The target was a phage Gp9 family protein from Lactobacillales, with the sequence: MSFKPIPKRILIHEVNYTPFTKSTSGWGGDSKAKSQLIKKVRFEPSKTVRKTNTNEEKLIKGTLFIDGKYSEPFIELEVKSVIEYKGEKLIVESCDPIYGRKDTPHHYEVTLI

The starting design was a 63-residue minibinder: SAEEARDDAKIPAHHEVLRAMGISEQTIGIVMPYTLSMAGDVDELRRFMATEEFRAYVRRMAQ

Predicted structure:
Amino acid sequence: MSFKPIPKRILIHEVNYTPFTKSTSGWGGDSKAKSQLIKKVRFEPSKTVRKTNTNEEKLIKGTLFIDGKYSEPFIELEVKSVIEYKGEKLIVESCDPIYGRKDTPHHYEVTLI
Amino acid sequence: SAEEARDDAKIPAHHEVLRAMGISEQTIGIVMPYTLSMAGDVDELRRFMATEEFRAYVRRMAQ
């Protein structure tokens, strides 16, 4: 396979990412969980039932693609974290690294519920 | 850059190959970021689409 970057022309979305670990010495403070803008990603909405990595059936509300070359930043997302897109809050069910020829991830495929 | 433009230029042809297979527009949107990364041109895409790896991916993503 060619293992090319996801084309920049389809990486047209931005999401806000709030990590589940919540930077977490903060008790009782709703401002303690800082969101981070992730640019140049692809969000694909769906309403499909899929088997997850644990073989459970779950309603998947979307898939987020984070590309190793173009996305800003390129980071692995924590399971249970919040992704907000256009005012909708979704939960990270899984963040799957997709490998190319290298030992580091080529992109992430993030399943959102 | 010229590499970015070549990568972008594949999108309509890639989309048409998937559509011609009878894949719905919603499913095309879900799977195409992956297929664009795996196949460098439409000939490579057609070869990939003949594999069990592709069929398993579409089943998983589109249910």
């Amino acid at each position: 396979m060619s293992f090319k970057p996801i084309p920049k022309r389809i990486l047209i979305h931005e999401v806000n990412y709030t990590p589940f670990t919540k930077s977490t010495s903060g008790w009782g403070g709703d401002s303690k969980a800082k969101s981070q803008l992730i640019k140049k990603v692809r969000f694909e909405p769906s309403k499909t039932v899929r088997k997850t990595n644990t073989n459970e059936e779950k309603l998947i509300k979307g898939t987020l693609f984070i590309d190793g070359k173009y996305s800003e930043p390129f980071i692995e997302l924590e399971v249970k974290s919040v992704i907000e897109y256009k005012g909708e809050k979704l939960i990270v069910e899984s963040c799957d690294p997709i490998y190319g020829r290298k030992d580091t991830p080529h992109h992430y495929e993030v399943t959102l519920i | 850059s010229a590499e970015e433009a070549r990568d972008d230029a594949k999108i309509p042809a890639h989309h048409e190959v998937l559509r011609a297979m009878g894949i719905s527009e919603q499913t095309i949107g879900i799977v195409m970021p992956y297929t664009l990364s795996m196949a460098g041109d439409v000939d490579e895409l057609r070869r990939f689409m003949a594999t069990e790896e592709f069929r398993a991916y579409v089943r998983r993503m589109a249910q």

All structures and binding changes described here were predicted by computer, and none was measured.

The short version for E4D+S37T+M61K was better predicted binding. In binder helix 2, Thr37 kept serine's backbone hydrogen bond to target Lys4, lost the one to Phe3, and added packing against Ile6, His106 and His107. In helix 4, Lys61 traded methionine's packing for salt bridges to target Asp96 and Glu109. In helix 1, Asp4 still paired with target Lys8 but no longer reached Tyr70. No single substitution could be credited, and all three entered the working design.

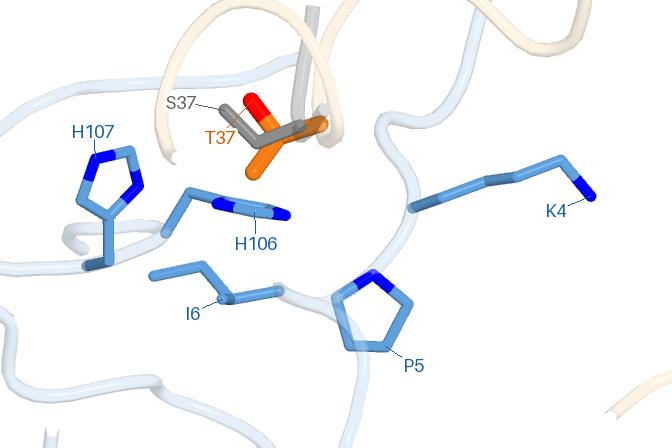
S37T near target Lys4, Ile6, His106 and His107, with the old side chain gray, the new one orange and target residues blue. Each close-up shows one of several predicted models, with close polar atoms joined by dashes; the description keeps to bonds found in a majority of the models.

With Y34N+M38V+Y57V+Q63Y included, the binder was expected to fall far short of the working design. Binder Tyr34, Met38 and Tyr57 had rested against target Ile98, Phe3 and Glu109, respectively, while Gln63 was marginal. The variant could not be placed reliably, but shrinking three contact residues plausibly removed too much surface.

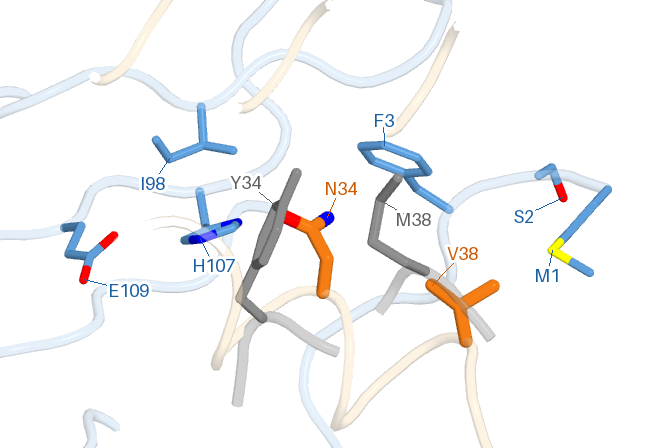
Y34N and M38V, with target Met1, Phe3, Ile98 and His107.

D8E+P33Y+Y57V probably impaired binding severely, according to the prediction. Binder Asp8 had paired with target Arg9, Pro33 had nestled against target Ile10 and Phe65, and Tyr57 had bonded to target Glu109. No trustworthy complex emerged. Tyrosine may have been too bulky for proline's hydrophobic seat, though it was not tested alone.

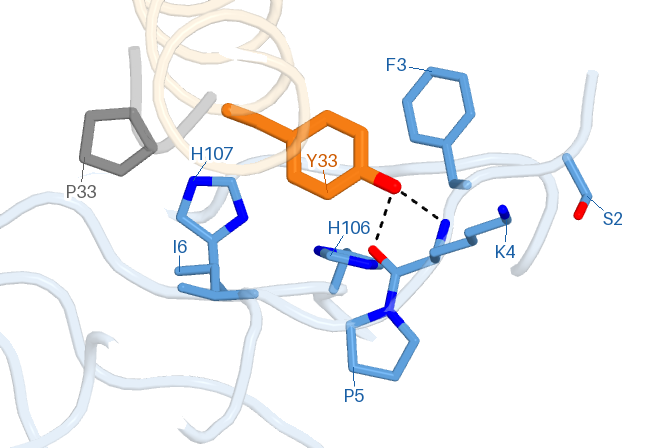
P33Y, with target Ser2 through Ile6, His106 and His107.

After G40D, the binder was predicted to hold the target more tightly than the working design did. This loop glycine had made no consistent contact, whereas aspartate lay against target Lys4 and formed a salt bridge with it. Binder Thr37 also gained a backbone hydrogen bond to target Ser2. Charge pairing was the likely benefit, and Asp40 was kept.

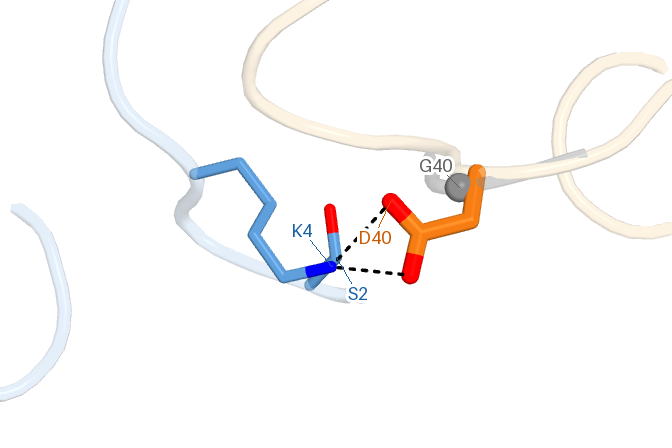
G40D, with target Ser2 and Lys4.

Introducing A2P+D4E+M32E gave a steep decline in predicted binding. Binder Glu4 recovered a salt bridge to target Lys8, and positions 2 and 32 had no regular partner before or after. The contacts did not explain the loss.

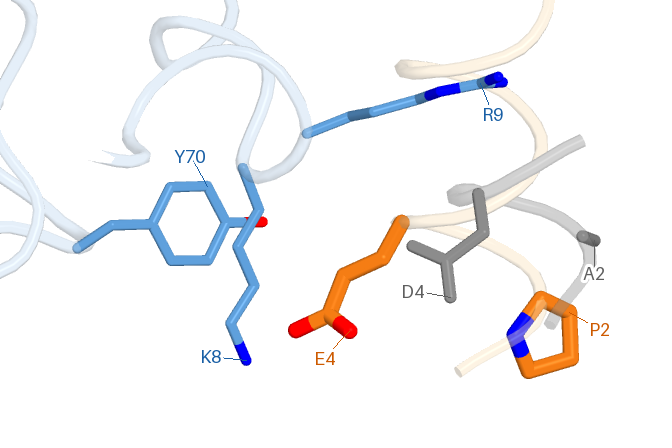
D4E and A2P, with target Lys8, Arg9 and Tyr70.

For E3R+Q26Y+L36W, the forecast in brief was much worse binding. Binder Glu3 had hydrogen-bonded to target Tyr70. In helix 2, Gln26 had bonded to target Thr48 and the Lys47 backbone, and Leu36 had covered target Pro7. The larger replacements may not have fitted, but their placement was too uncertain to tell.

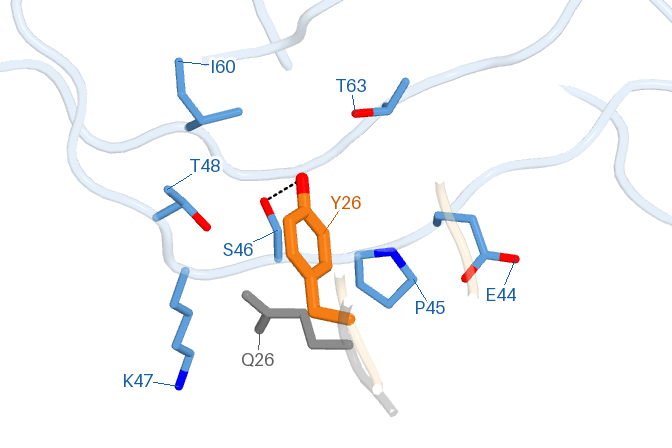
Q26Y, with target Glu44 through Thr48.

As long as it carried Y57R, the binder was expected to underperform the working design. The helix 4 tyrosine had both packed against and hydrogen-bonded to target Glu109, and arginine made a salt bridge there instead. Binder Lys61 also ended up near target Arg50. Lost aromatic packing or that repulsion may have outweighed the new charge pair.

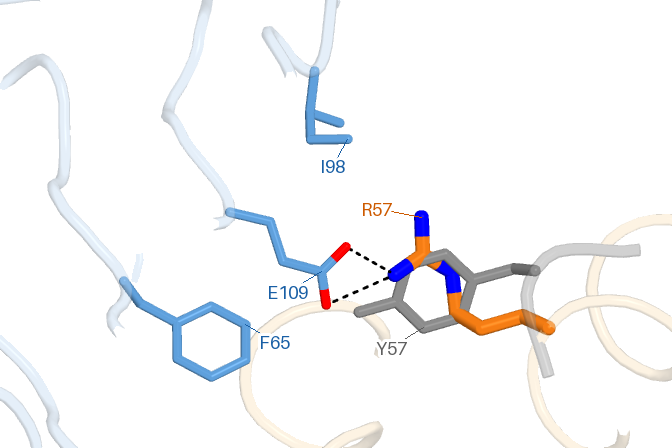
Y57R, with target Phe65, Ile98 and Glu109.

P33F+M38N+E53Y+K61Q probably did heavy damage to binding, as modelled. It removed binder Lys61's charge opposite target Glu109 and made Met38, which had packed against target Met1 and Phe3, polar. Binder Pro33 again became aromatic, while Glu53 had been peripheral. Without a dependable structure, these effects could not be separated.

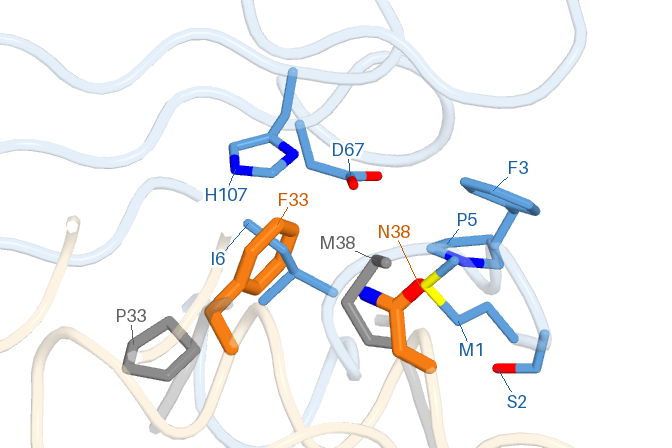
P33F and M38N, overlaid on the earlier design's pose, with target Met1, Phe3 and Ile6.

After Q26S+T37Q+D40E+E44Q, the computed grip was far looser than the working design's, and no clear binding arrangement emerged. Binder Ser26 was perhaps too short for glutamine's hydrogen bonds, and Gln37 too long for threonine's place against target Ile6 and His106. Binder position 40 kept its charge, and Glu44 had only grazed the target.

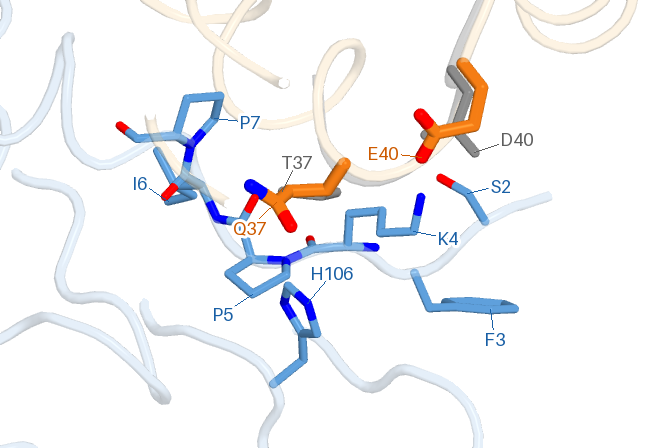
T37Q and D40E, overlaid on the earlier design's pose, with target Lys4, Ile6 and His106.

Introducing D8H+Q26T+E44Y+K61E brought a sharp drop in modelled binding. The variant replaced the binder's salt-bridge partners for target Arg9 and Glu109 and shortened its Gln26. An acid at binder position 61 might well repel Glu109, although the new contacts could not be established.

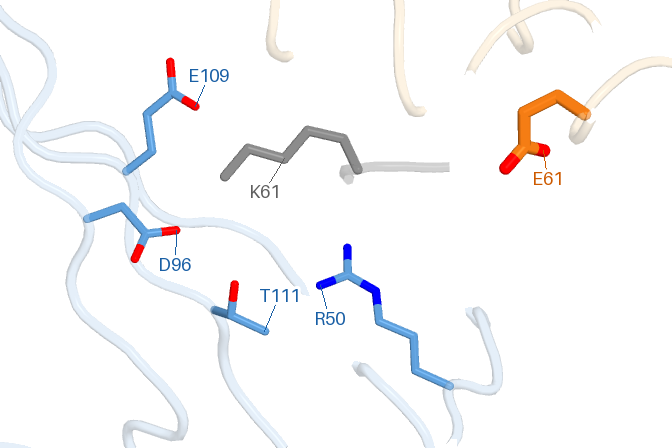
K61E, overlaid on the earlier design's pose, with target Arg50, Asp96 and Glu109.

The upshot of D4E+M38Q+D40G+Y57R was worse predicted binding. Binder Gln38 kept the backbone bond to target Ser2 but lost the packing against Met1 and Phe3. Gly40 gave up the salt bridge to target Lys4, and binder Asp8 exchanged its bridge to target Arg9 for hydrogen bonds to the backbone. New bridges from Glu4 and Arg57 to target Lys8 and Glu109 apparently did not compensate.

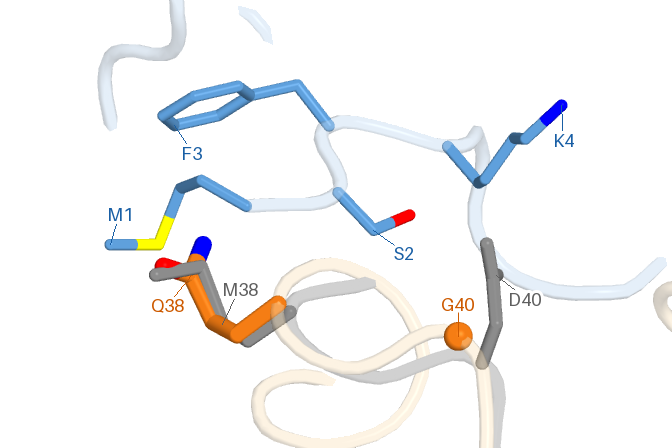
M38Q and D40G, with target Met1 through Lys4.

With K10E+Q26R+A39L+Y57D in place, the binder was predicted to trail the working design badly, and its position on the target was unresolved. Binder Lys10 and Ala39 had made only glancing contact. Likelier causes were replacing the hydrogen-bonded Gln26 and putting Asp57 opposite the target's equally negative Glu109.

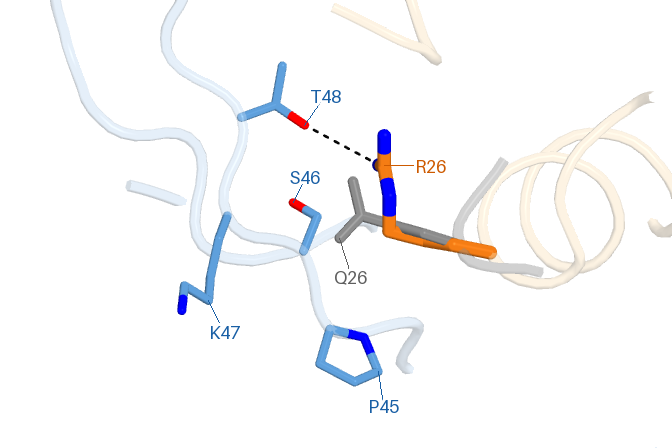
Q26R, with target Pro45 through Thr48.

K61F probably impaired binding, by the computed estimate. Phenylalanine lost lysine's salt bridge to target Glu109 and merely brushed that residue, Arg50 and Thr63. Binder Arg60 picked up target Asp96 but also approached the like-charged Arg50. This charged patch seemed to prefer a complementary charge to hydrophobic bulk.

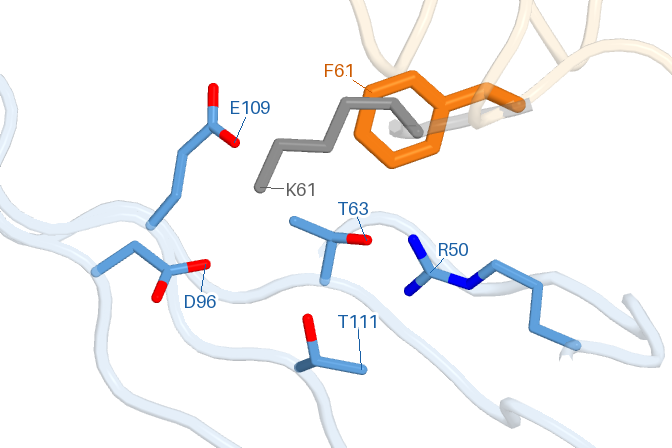
K61F, with target Arg50, Thr63, Asp96 and Glu109.

After P12R+T37S+M38V+D40G, the modelled hold was looser than the working design's. Binder Ser37, lacking threonine's methyl, lost the packing against target Ile6 and His106, and Gly40 lost the bridge to target Lys4. These were the likely costs, since Val38 preserved methionine's contacts and Arg12 stayed off the interface.

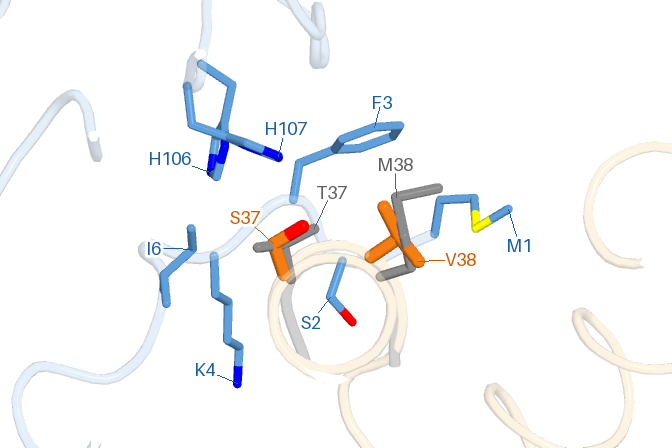
T37S and M38V, with target Met1, Phe3, Ile6 and His106.

Introducing A9R+P12A+H14F+D41S gave an improvement in predicted binding. None of these binder positions, three in helix 1 and one in a loop, engaged the target consistently before or after. Elsewhere, binder Met32 and Pro33 gained packing against target Ile10 and Ile6, respectively, while Tyr57 let go of target Glu109 and Thr37 of target Ser2. The benefit was presumably indirect, perhaps from removing a proline within a helix. All four substitutions were carried forward.

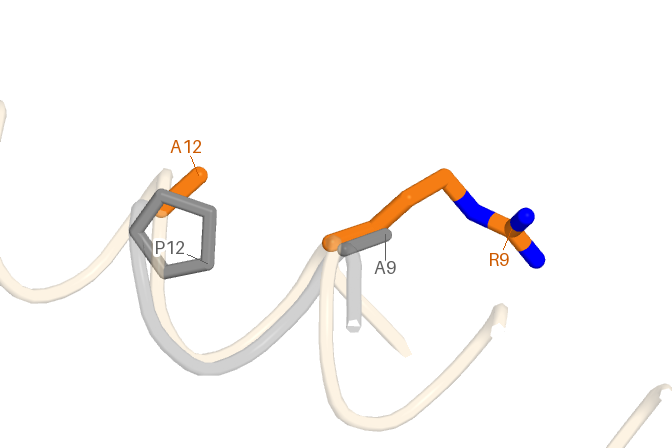
A9R and P12A, with no target residue close enough to draw.

The short version for D4A was likely no change in predicted binding. The aspartate had leaned on target Arg9 and alanine made no lasting contact, suggesting that this interaction was dispensable. The working design kept Asp4.

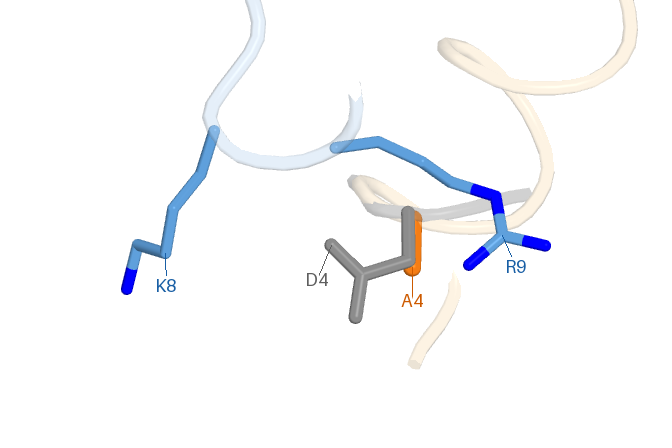
D4A, with target Lys8 and Arg9.

As long as I11A+G29K+F48A was included, the binder was expected to underperform the working design by a wide margin. Target Ile10 lost its packing with binder positions 11 and 32. Binder Glu3 and Gln26 each lost a hydrogen bond, although Tyr34 and Tyr57 gained contacts. Lys29, like glycine, hardly reached target Glu44. Binder Phe48, in helix 3, had no steady partner on the target and may have supported the fold.

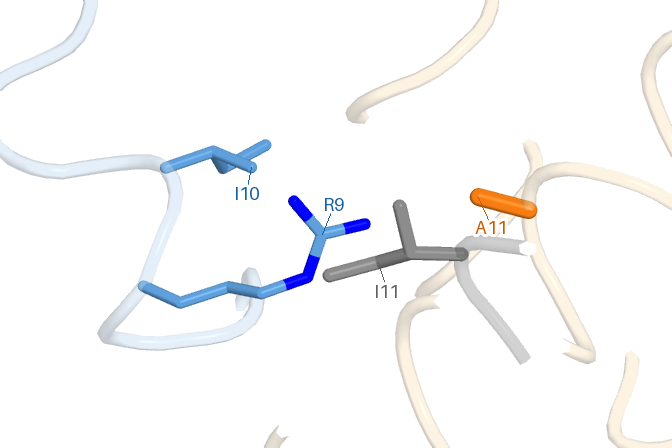
I11A, with target Arg9 and Ile10.

The best design overall carried E4D+A9R+P12A+H14F+S37T+G40D+D41S+M61K and was predicted to bind far better than the start, with a confidently modelled interface: SAEDARDDRKIAAFHEVLRAMGISEQTIGIVMPYTLTMADSVDELRRFMATEEFRAYVRRKAQ

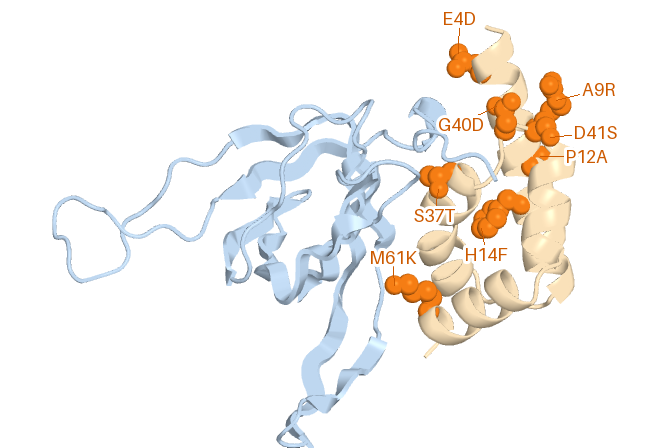
The final complex, with the target pale blue, the binder pale orange and side chains that differ from the start as orange spheres.

The predictions favored a close-fitting, largely hydrophobic helix 2. Binder Met32 and Pro33 covered target Ile10, with Pro33 also reaching Ile6 and Phe65, while binder Tyr34, Leu36 and Met38 met target Ile98, Pro7 and Met1. Threonine suited position 37, combining backbone pairing with compact packing. Around this center they favored complementary charges, most clearly an acid at 40 for target Lys4 and lysine at 61 for target Glu109. Binder Asp8 against target Arg9, Ile11 against target Ile10 and the hydrogen-bonding Gln26 also looked worth keeping, though they were changed only in combinations. Position 4 tolerated alanine.

The predictions disfavored arginine at binder position 57 and phenylalanine at 61. With less certainty, because other substitutions came along, they also argued against aromatic bulk at 33, polar side chains at 38 and acids facing target Glu109.